The target is a PQQ-dependent catabolism-associated CXXCW motif protein from Thiotrichaceae, and the sequence shown may be a single domain of it. The binder is a nanobody of 117 residues. Every structure and every outcome below comes from computation; nothing here has been measured in a binding experiment.

Target sequence: MKRSLLPAFLCLGLSACQPASDAPICERTPDMPPGLKMEHYRGPTPACVPNAAMLDVPGLQALQRKEKPILIDVWAILLRRETGFPSVWLPNEEHDSLPGAVWLPNVGYGKLEPDIETYLQHNLQHLTGGDKSKPLVFFCVADCWMSWNTAQRVREYGYTKVYWYKDGTDGWAEAGLPLSKANPVPLE

Starting nanobody: EVQLVESGGGLVQTGGSLRLSCTASGSISIFRSMGWYRQVPGTQYELVAGITSSGRIRYEDSVKGRFTISRDNAKNTLYLQMNSLKPEDTGMYYCAGIDEDTEKPSWGQGTQVTVSS

Modelled complex:
Amino acid sequence: MKRSLLPAFLCLGLSACQPASDAPICERTPDMPPGLKMEHYRGPTPACVPNAAMLDVPGLQALQRKEKPILIDVWAILLRRETGFPSVWLPNEEHDSLPGAVWLPNVGYGKLEPDIETYLQHNLQHLTGGDKSKPLVFFCVADCWMSWNTAQRVREYGYTKVYWYKDGTDGWAEAGLPLSKANPVPLE
Amino acid sequence: EVQLVESGGGLVQTGGSLRLSCTASGSISIFRSMGWYRQVPGTQYELVAGITSSGRIRYEDSVKGRFTISRDNAKNTLYLQMNSLKPEDTGMYYCAGIDEDTEKPSWGQGTQVTVSS
């Protein structure tokens, strides 16, 4: 009898502690920075992401049929900070995203301002109900390093089931799949 | 780093017109999108009008039909033509853009628009 070849670590419990461990190992390649991408976030991204699983459109659709992943759009927009006022998102164009996605802008920079890091962590806690084994999918537009960064960052926060949907909203639209209007989650 | 500088604000009577200019220290083609924003006294910042690198345009509802956003890449300038001005249009107007490559914002320092009754 084969033990689950799921290389579970000792997930004593019960929740699937089978994170992206079932995905192919992402070996580092010359097109990767030494850590997170720190600048120049628009351009060709690697074929995989360390410590998380890459998805294409068919892979994301398969995941959606099997599980209920939380879809997180990280596309960056303008933020206005002003002493004496709450910080506010000020997008200068409409943004369409995958249906049901949660839009958390600006969480994909290589170094986050403290308020943005708190914003990301707070929203992840809320969306997952504190269950770090919930499947999370991070995406942006095509050729966008923001989601590649975010997937790795969220793994460092201890989330165990993290996916990177590489082709983003552009790939979804190119595949003829519907998008819907998105609004950013307020910065609180 | 591209600097943005607004001009063309001032005092105008209700029903009047102003044209705001936002001149960049470098090419505005580096921005995937640019826009005009305002803070009306006692309110939060809001988009007035935005334009993408592909030419898609968006207006805040209260300015539709009165304001026109445009850009001239050769002059590295973004414009806001404001017609039929109302007292509620009074505020500080800012130009901003987000760099296509770095995804970093650039903000101008603002120009005051005051519409008198």

Residues are numbered sequentially along each chain shown, so the nanobody numbers follow no antibody scheme.

The site on the target is mostly loop. It mixes greasy residues (Trp75, Ile77, Leu78, Leu79, Phe85, Val88, Leu90) with charged ones (Arg42, Arg80, Glu82, Glu93, Glu94). In the starting model, CDR1 and CDR2 of the nanobody face Asn92 and Glu93, and CDR1 also reaches Trp75 and Ala76. CDR3 runs along His40, Tyr41 and Arg42 towards Tyr109 and Met146. The framework takes part too: binder Tyr37, Tyr45 and Trp107 cover target Leu78, Arg80 and Leu90.

## Mutant 1: S33R

Ser33 sits in CDR1 of the nanobody, where its small polar side chain hydrogen-bonds to target Asn92 and Glu93. The mutation puts a long, positively charged arginine there. Predicted affinity is far lower, and the best design so far remains the starting one. The model finds no reliable placement for Arg33, so no new contacts can be read. Its size is a likely problem, since an opposite charge on nearby Glu93 does not rescue it.

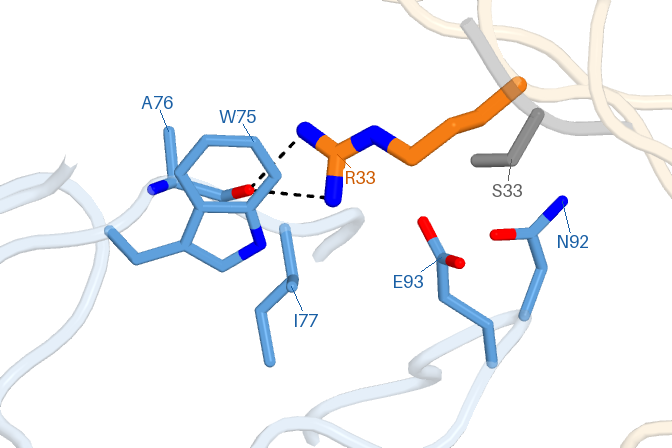
S33R, with the old side chain in gray, the new one in orange and target residues Trp75, Ala76, Ile77, Asn92 and Glu93 in blue. Only one of the repeated predictions is pictured each time, with dashes for its possible hydrogen bonds; the text goes by what most predictions agree on, which may be fewer bonds.

## Mutant 2: E100P

Glu100 is in CDR3 and makes only slight contact with target Arg42. Proline removes the negative charge and stiffens the backbone. The mutation is predicted to be severely damaging, and the starting design stays in place. The modelled complex is too uncertain to show what Pro100 touches. So little contact is at stake that a disturbed CDR3 shape is the likelier cause, given proline's rigidity.

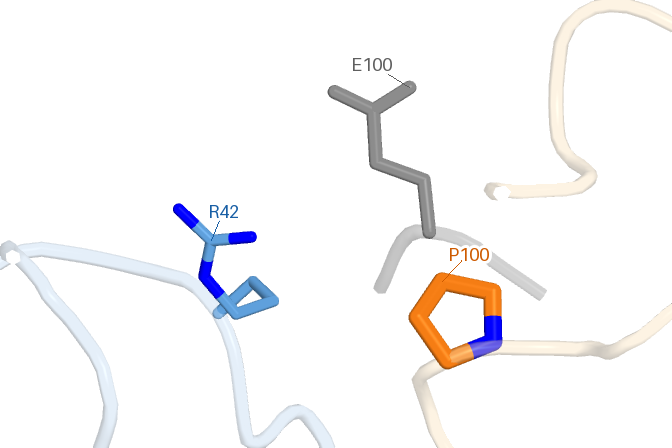
E100P beside target residue Arg42.

## Mutant 3: A96K

Ala96, at the start of CDR3, lies close to target Leu78 but has little contact with it. Lysine brings length and a positive charge to this spot. Predicted binding is much weaker, so Ala96 is kept. No dependable pose emerges for Lys96. A plausible reason is that a long charged side chain fits poorly beside a greasy leucine.

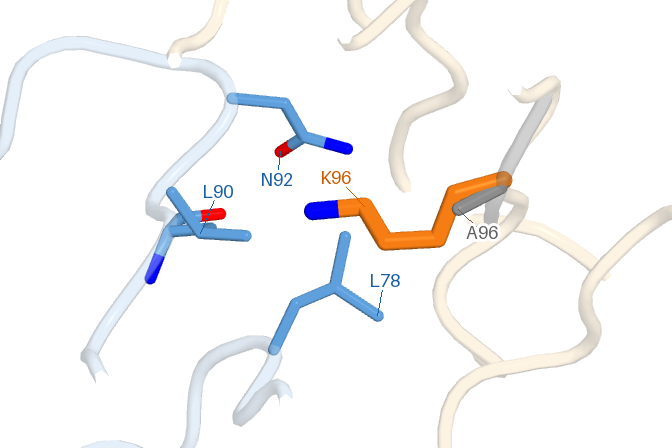
A96K, laid onto the earlier design's pose, with target residues Leu78, Leu90 and Asn92.

## Mutant 4: D101M

Asp101, in CDR3, packs against target His40 and hydrogen-bonds to it, while its backbone pairs with the backbones of Tyr41 and Arg42. Methionine is uncharged, flexible and greasy. Predicted affinity is higher, and D101M is carried forward as the best design so far. The contact with His40 goes, the backbone pairing stays, and Met101 now packs on Arg42. The backbone of binder Met34 also gains a hydrogen bond to Asn92. The larger side chain probably gains more by covering Arg42 than the aspartate did from its polar contact.

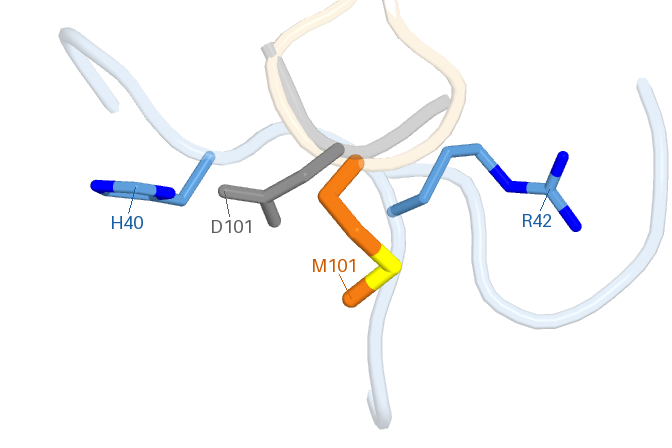
D101M with target residues His40 and Arg42.

## Mutant 5: R32K

Arg32 in CDR1 does three things at once: it packs on target Trp75, hydrogen-bonds to the backbone of Ala76 and forms a salt bridge with Glu93. Lysine keeps the positive charge but has a different, smaller polar head. The mutation is predicted to be highly damaging, and Arg32 stays. The model gives no trustworthy position for Lys32. Charge alone is apparently not enough here.

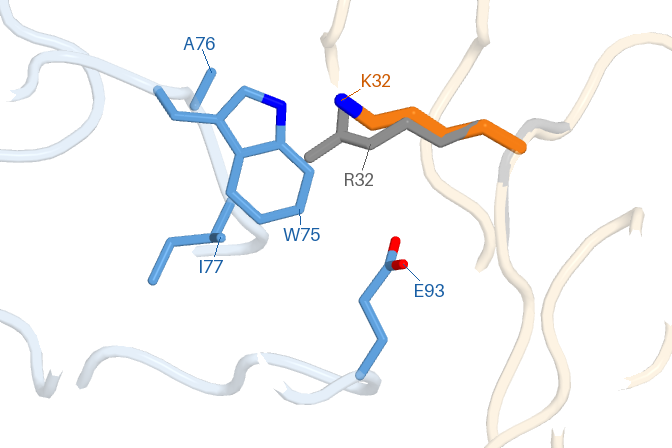
R32K, laid onto the earlier design's pose, with target residues Trp75, Ala76, Ile77 and Glu93.

## Mutant 6: R58Y

Arg58, in CDR2, packs on target Glu93 and hydrogen-bonds to its backbone. Tyrosine swaps the positive charge for a neutral aromatic ring. Predicted binding is far weaker, and the mutation is dropped. Tyr58 holds no lasting contact with the target, and neighboring binder Arg56 loses a salt bridge with Glu93. Losing positive charge next to the acidic pair Glu93 and Glu94 is a reasonable explanation.

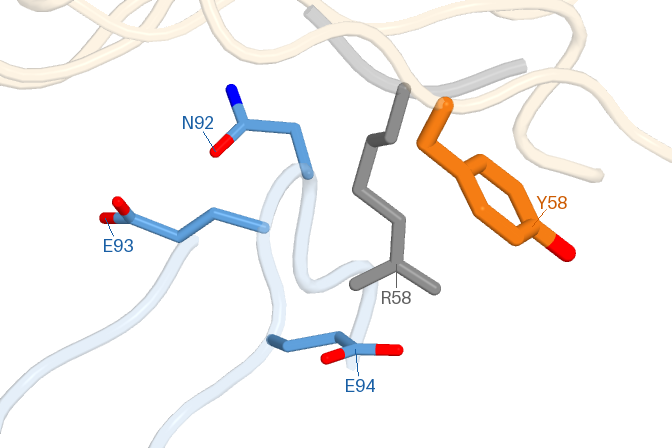
R58Y with target residues Asn92, Glu93 and Glu94.

## Mutant 7: R32I

This mutation returns to Arg32, with its contacts to Trp75, Ala76 and Glu93 intact in the best design so far. Isoleucine is greasy and cannot form a salt bridge or a side-chain hydrogen bond. Predicted affinity drops steeply, and Arg32 is retained. Ile32 has no clear modelled placement. The polar and charged contacts it cannot make probably matter more than any greasy contact with Trp75.

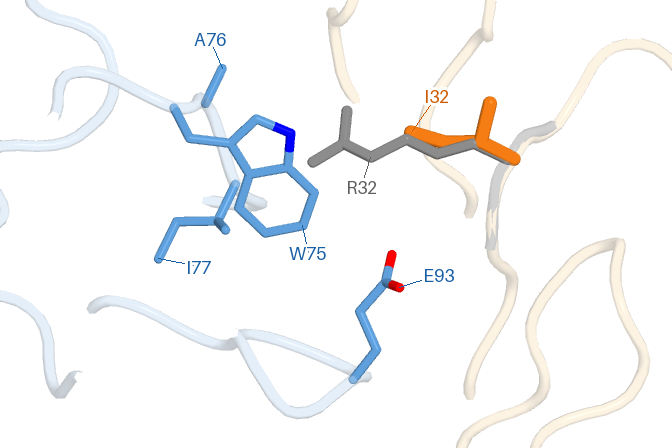
R32I, laid onto the earlier design's pose, with target residues Trp75, Ala76, Ile77 and Glu93.

## Mutant 8: E103F

Glu103, in CDR3, packs on target Tyr41, Arg42, Tyr109 and Met146, and its backbone hydrogen-bonds to Tyr109. Phenylalanine replaces the negative charge with an aromatic ring. The mutation is predicted to be advantageous. E103F joins D101M, and the pair becomes the best design so far. Phe103 keeps all those contacts and adds Trp75, Ala76 and Cys144. Binder Glu100 now forms a salt bridge with Arg42, though the Met34 hydrogen bond to Asn92 is lost. A greasy ring likely suits this largely aromatic and greasy surface better than a carboxylate.

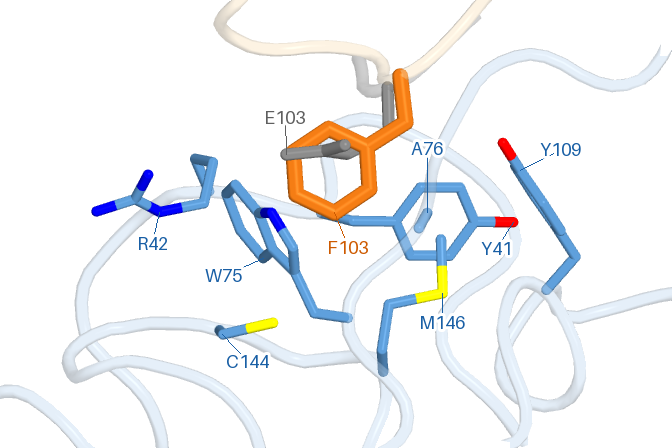
E103F with target residues Tyr41, Arg42, Trp75, Ala76, Tyr109, Cys144 and Met146.

## Mutant 9: T102V

Thr102 lies between the two mutated CDR3 positions and only grazes target His40, Tyr41 and Tyr109. Valine is similar in size but lacks the hydroxyl group. Predicted binding is much weaker, and Thr102 stays. Val102 packs on His40, yet Met101 loses its backbone pairing with Tyr41, and binder Gln44 loses its contacts with Pro86 and Val88. The lost contacts fit the result, but they do not show why so small a change has such a wide effect.

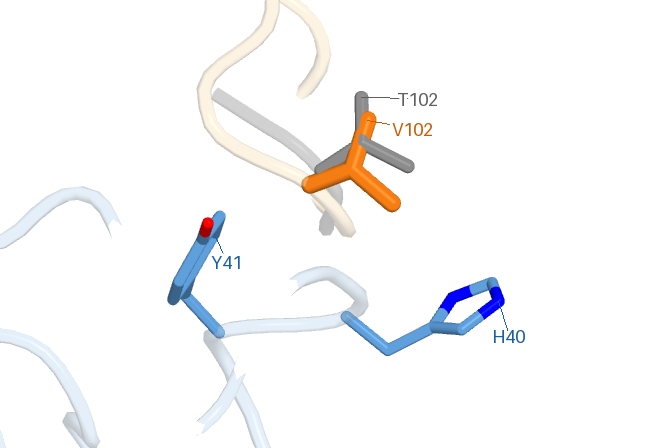
T102V with target residues His40 and Tyr41.

## Mutant 10: I98L

Ile98, in CDR3, packs on target Ile77 and Leu78. Leucine is equally greasy and differs only in where it branches. Predicted affinity is essentially unchanged, so the mutation is tolerated but not adopted. Leu98 keeps both contacts and also touches Ala76. Either side chain seems greasy enough for this patch.

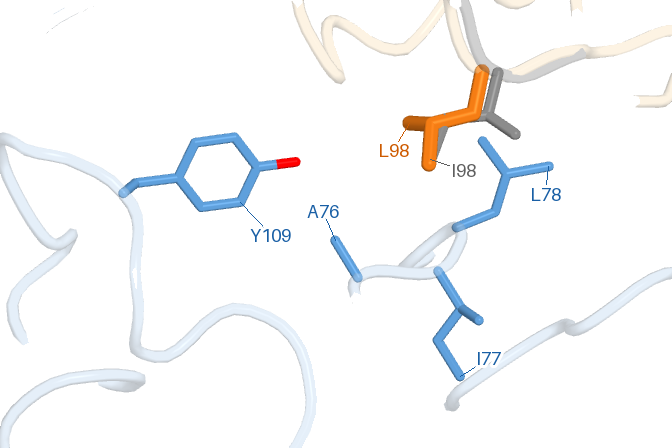
I98L with target residues Ala76, Ile77, Leu78 and Tyr109.

## Mutant 11: R32Y

Arg32 still packs on Trp75, hydrogen-bonds to the backbone of Ala76 and pairs with Glu93. Tyrosine offers a ring and a hydroxyl group, but no charge. The mutation is predicted to be very damaging, and Arg32 remains. Tyr32 preserves the contacts with Trp75 and Ala76 but not the salt bridge with Glu93. The Glu100 salt bridge with Arg42 and Gln44's packing on Val88 vanish as well. The missing positive charge is a likely part of the cost.

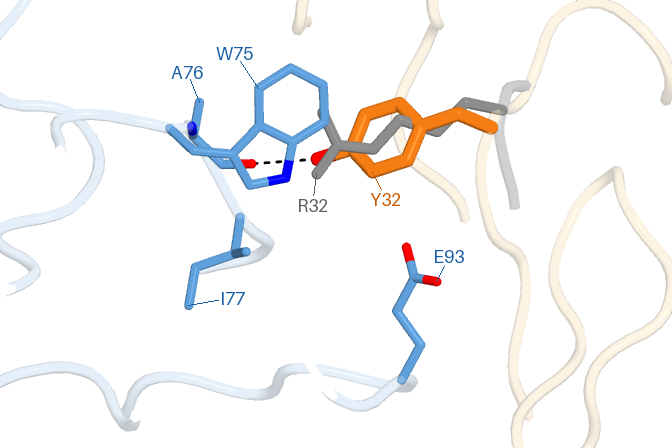
R32Y with target residues Trp75, Ala76, Ile77 and Glu93.

## Mutant 12: M101Y

Met101, carried forward from the earlier mutant, packs on target Arg42 while its backbone pairs with Tyr41 and Arg42. Tyrosine is bulkier and aromatic. Predicted binding is level with that of the best design so far, and Met101 is kept. Tyr101 makes the same listed contacts. Both side chains are large and uncharged, which may be what counts over Arg42.

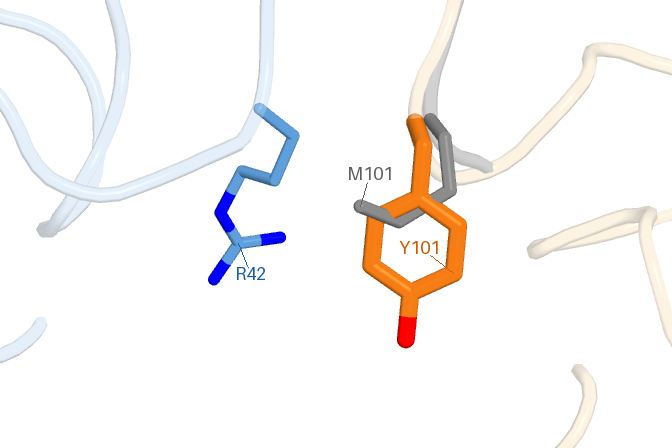
M101Y with target residue Arg42.

## Mutant 13: S33H

Ser33 now hydrogen-bonds to target Asn92 alone. Histidine is polar too, but much larger. Predicted affinity is greatly reduced, and Ser33 stays. His33 packs on Asn92 without the hydrogen bond. Met34 regains its backbone hydrogen bond to Asn92, but Arg32 loses its salt bridge with Glu93 and Gln44 no longer packs on Val88. The added bulk probably disturbs neighboring Arg32.

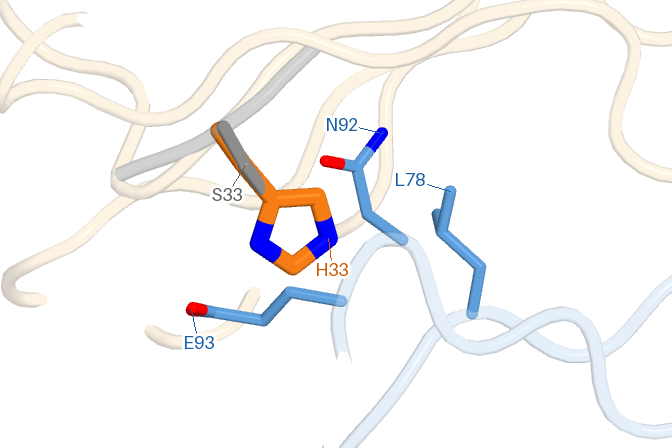
S33H with target residues Leu78, Asn92 and Glu93.

## Mutant 14: G35Y

Gly35, in CDR1, has no side chain and comes only marginally close to target Asn92. Tyrosine adds a large ring. The mutation is predicted to be profoundly damaging, and Gly35 is kept. The model does not settle on a position for Tyr35. There is probably too little room for a ring here.

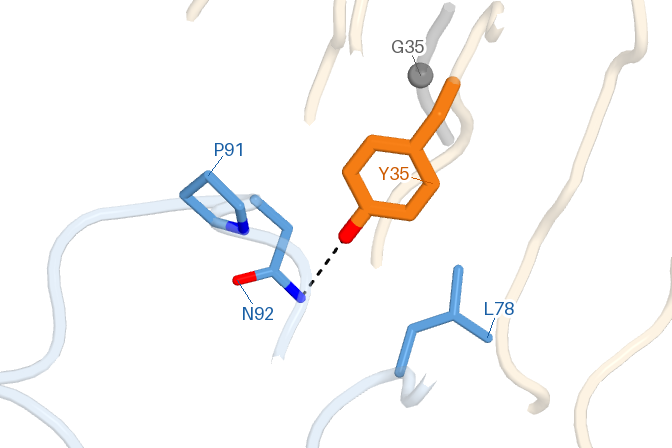
G35Y with target residues Leu78, Pro91 and Asn92.

## Mutant 15: R32N

Arg32 keeps its three contacts, with Trp75, Ala76 and Glu93. Asparagine is polar but short and uncharged. Predicted binding is far weaker, and Arg32 stays. Asn32 makes only faint contact with Trp75 and Glu93, and the Glu100 salt bridge with Arg42 disappears. The side chain is likely too short, and has no charge to offer Glu93.

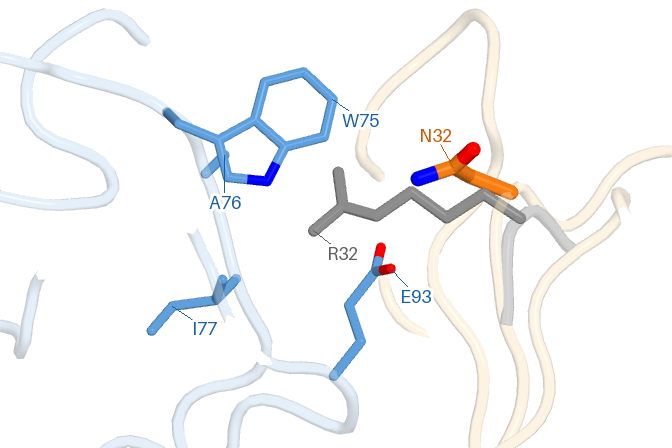
R32N with target residues Trp75, Ala76, Ile77 and Glu93.

## The final design

The overall best is the starting nanobody with D101M + E103F. Its predicted affinity is far higher than that of the start, and its modelled interface is confident.

Final nanobody: EVQLVESGGGLVQTGGSLRLSCTASGSISIFRSMGWYRQVPGTQYELVAGITSSGRIRYEDSVKGRFTISRDNAKNTLYLQMNSLKPEDTGMYYCAGIDEMTFKPSWGQGTQVTVSS

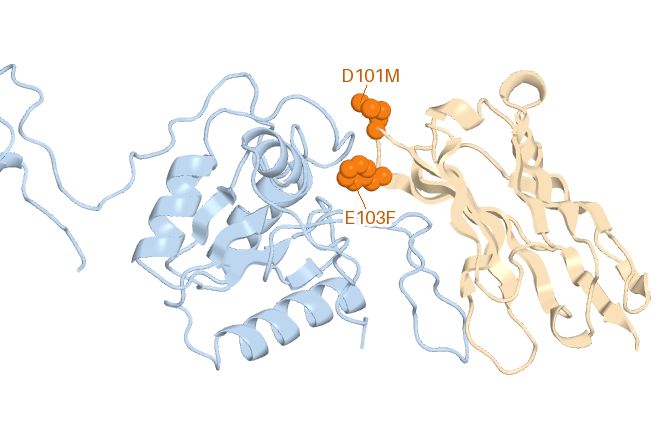
The whole final complex, with the target in pale blue, the binder in pale orange and the side chains that differ from the start as orange spheres.

## What this target wants from a binder

The predictions favor a positive anchor in CDR1. Arginine at position 32 reaches Trp75, Ala76 and Glu93 together, and lysine, isoleucine, tyrosine and asparagine all fall far short of it. Arg58 in CDR2 also faces the acidic Glu93, and tyrosine does not replace it.

In CDR3, the predictions favor a large uncharged side chain at 101, over Arg42, where methionine and tyrosine do equally well and both avoid aspartate's charge. At 103 they favor phenylalanine over glutamate, against Tyr41, Trp75, Tyr109 and Met146. Position 98 wants a greasy side chain for Ile77 and Leu78, either isoleucine or leucine.

Other positions call for restraint. Ser33 is best left small, since arginine and histidine both fail, and tyrosine at Gly35 and lysine at Ala96 fare no better. Proline at 100 and valine at 102 are also best avoided, though each rests on a single mutant and the contacts only partly explain why.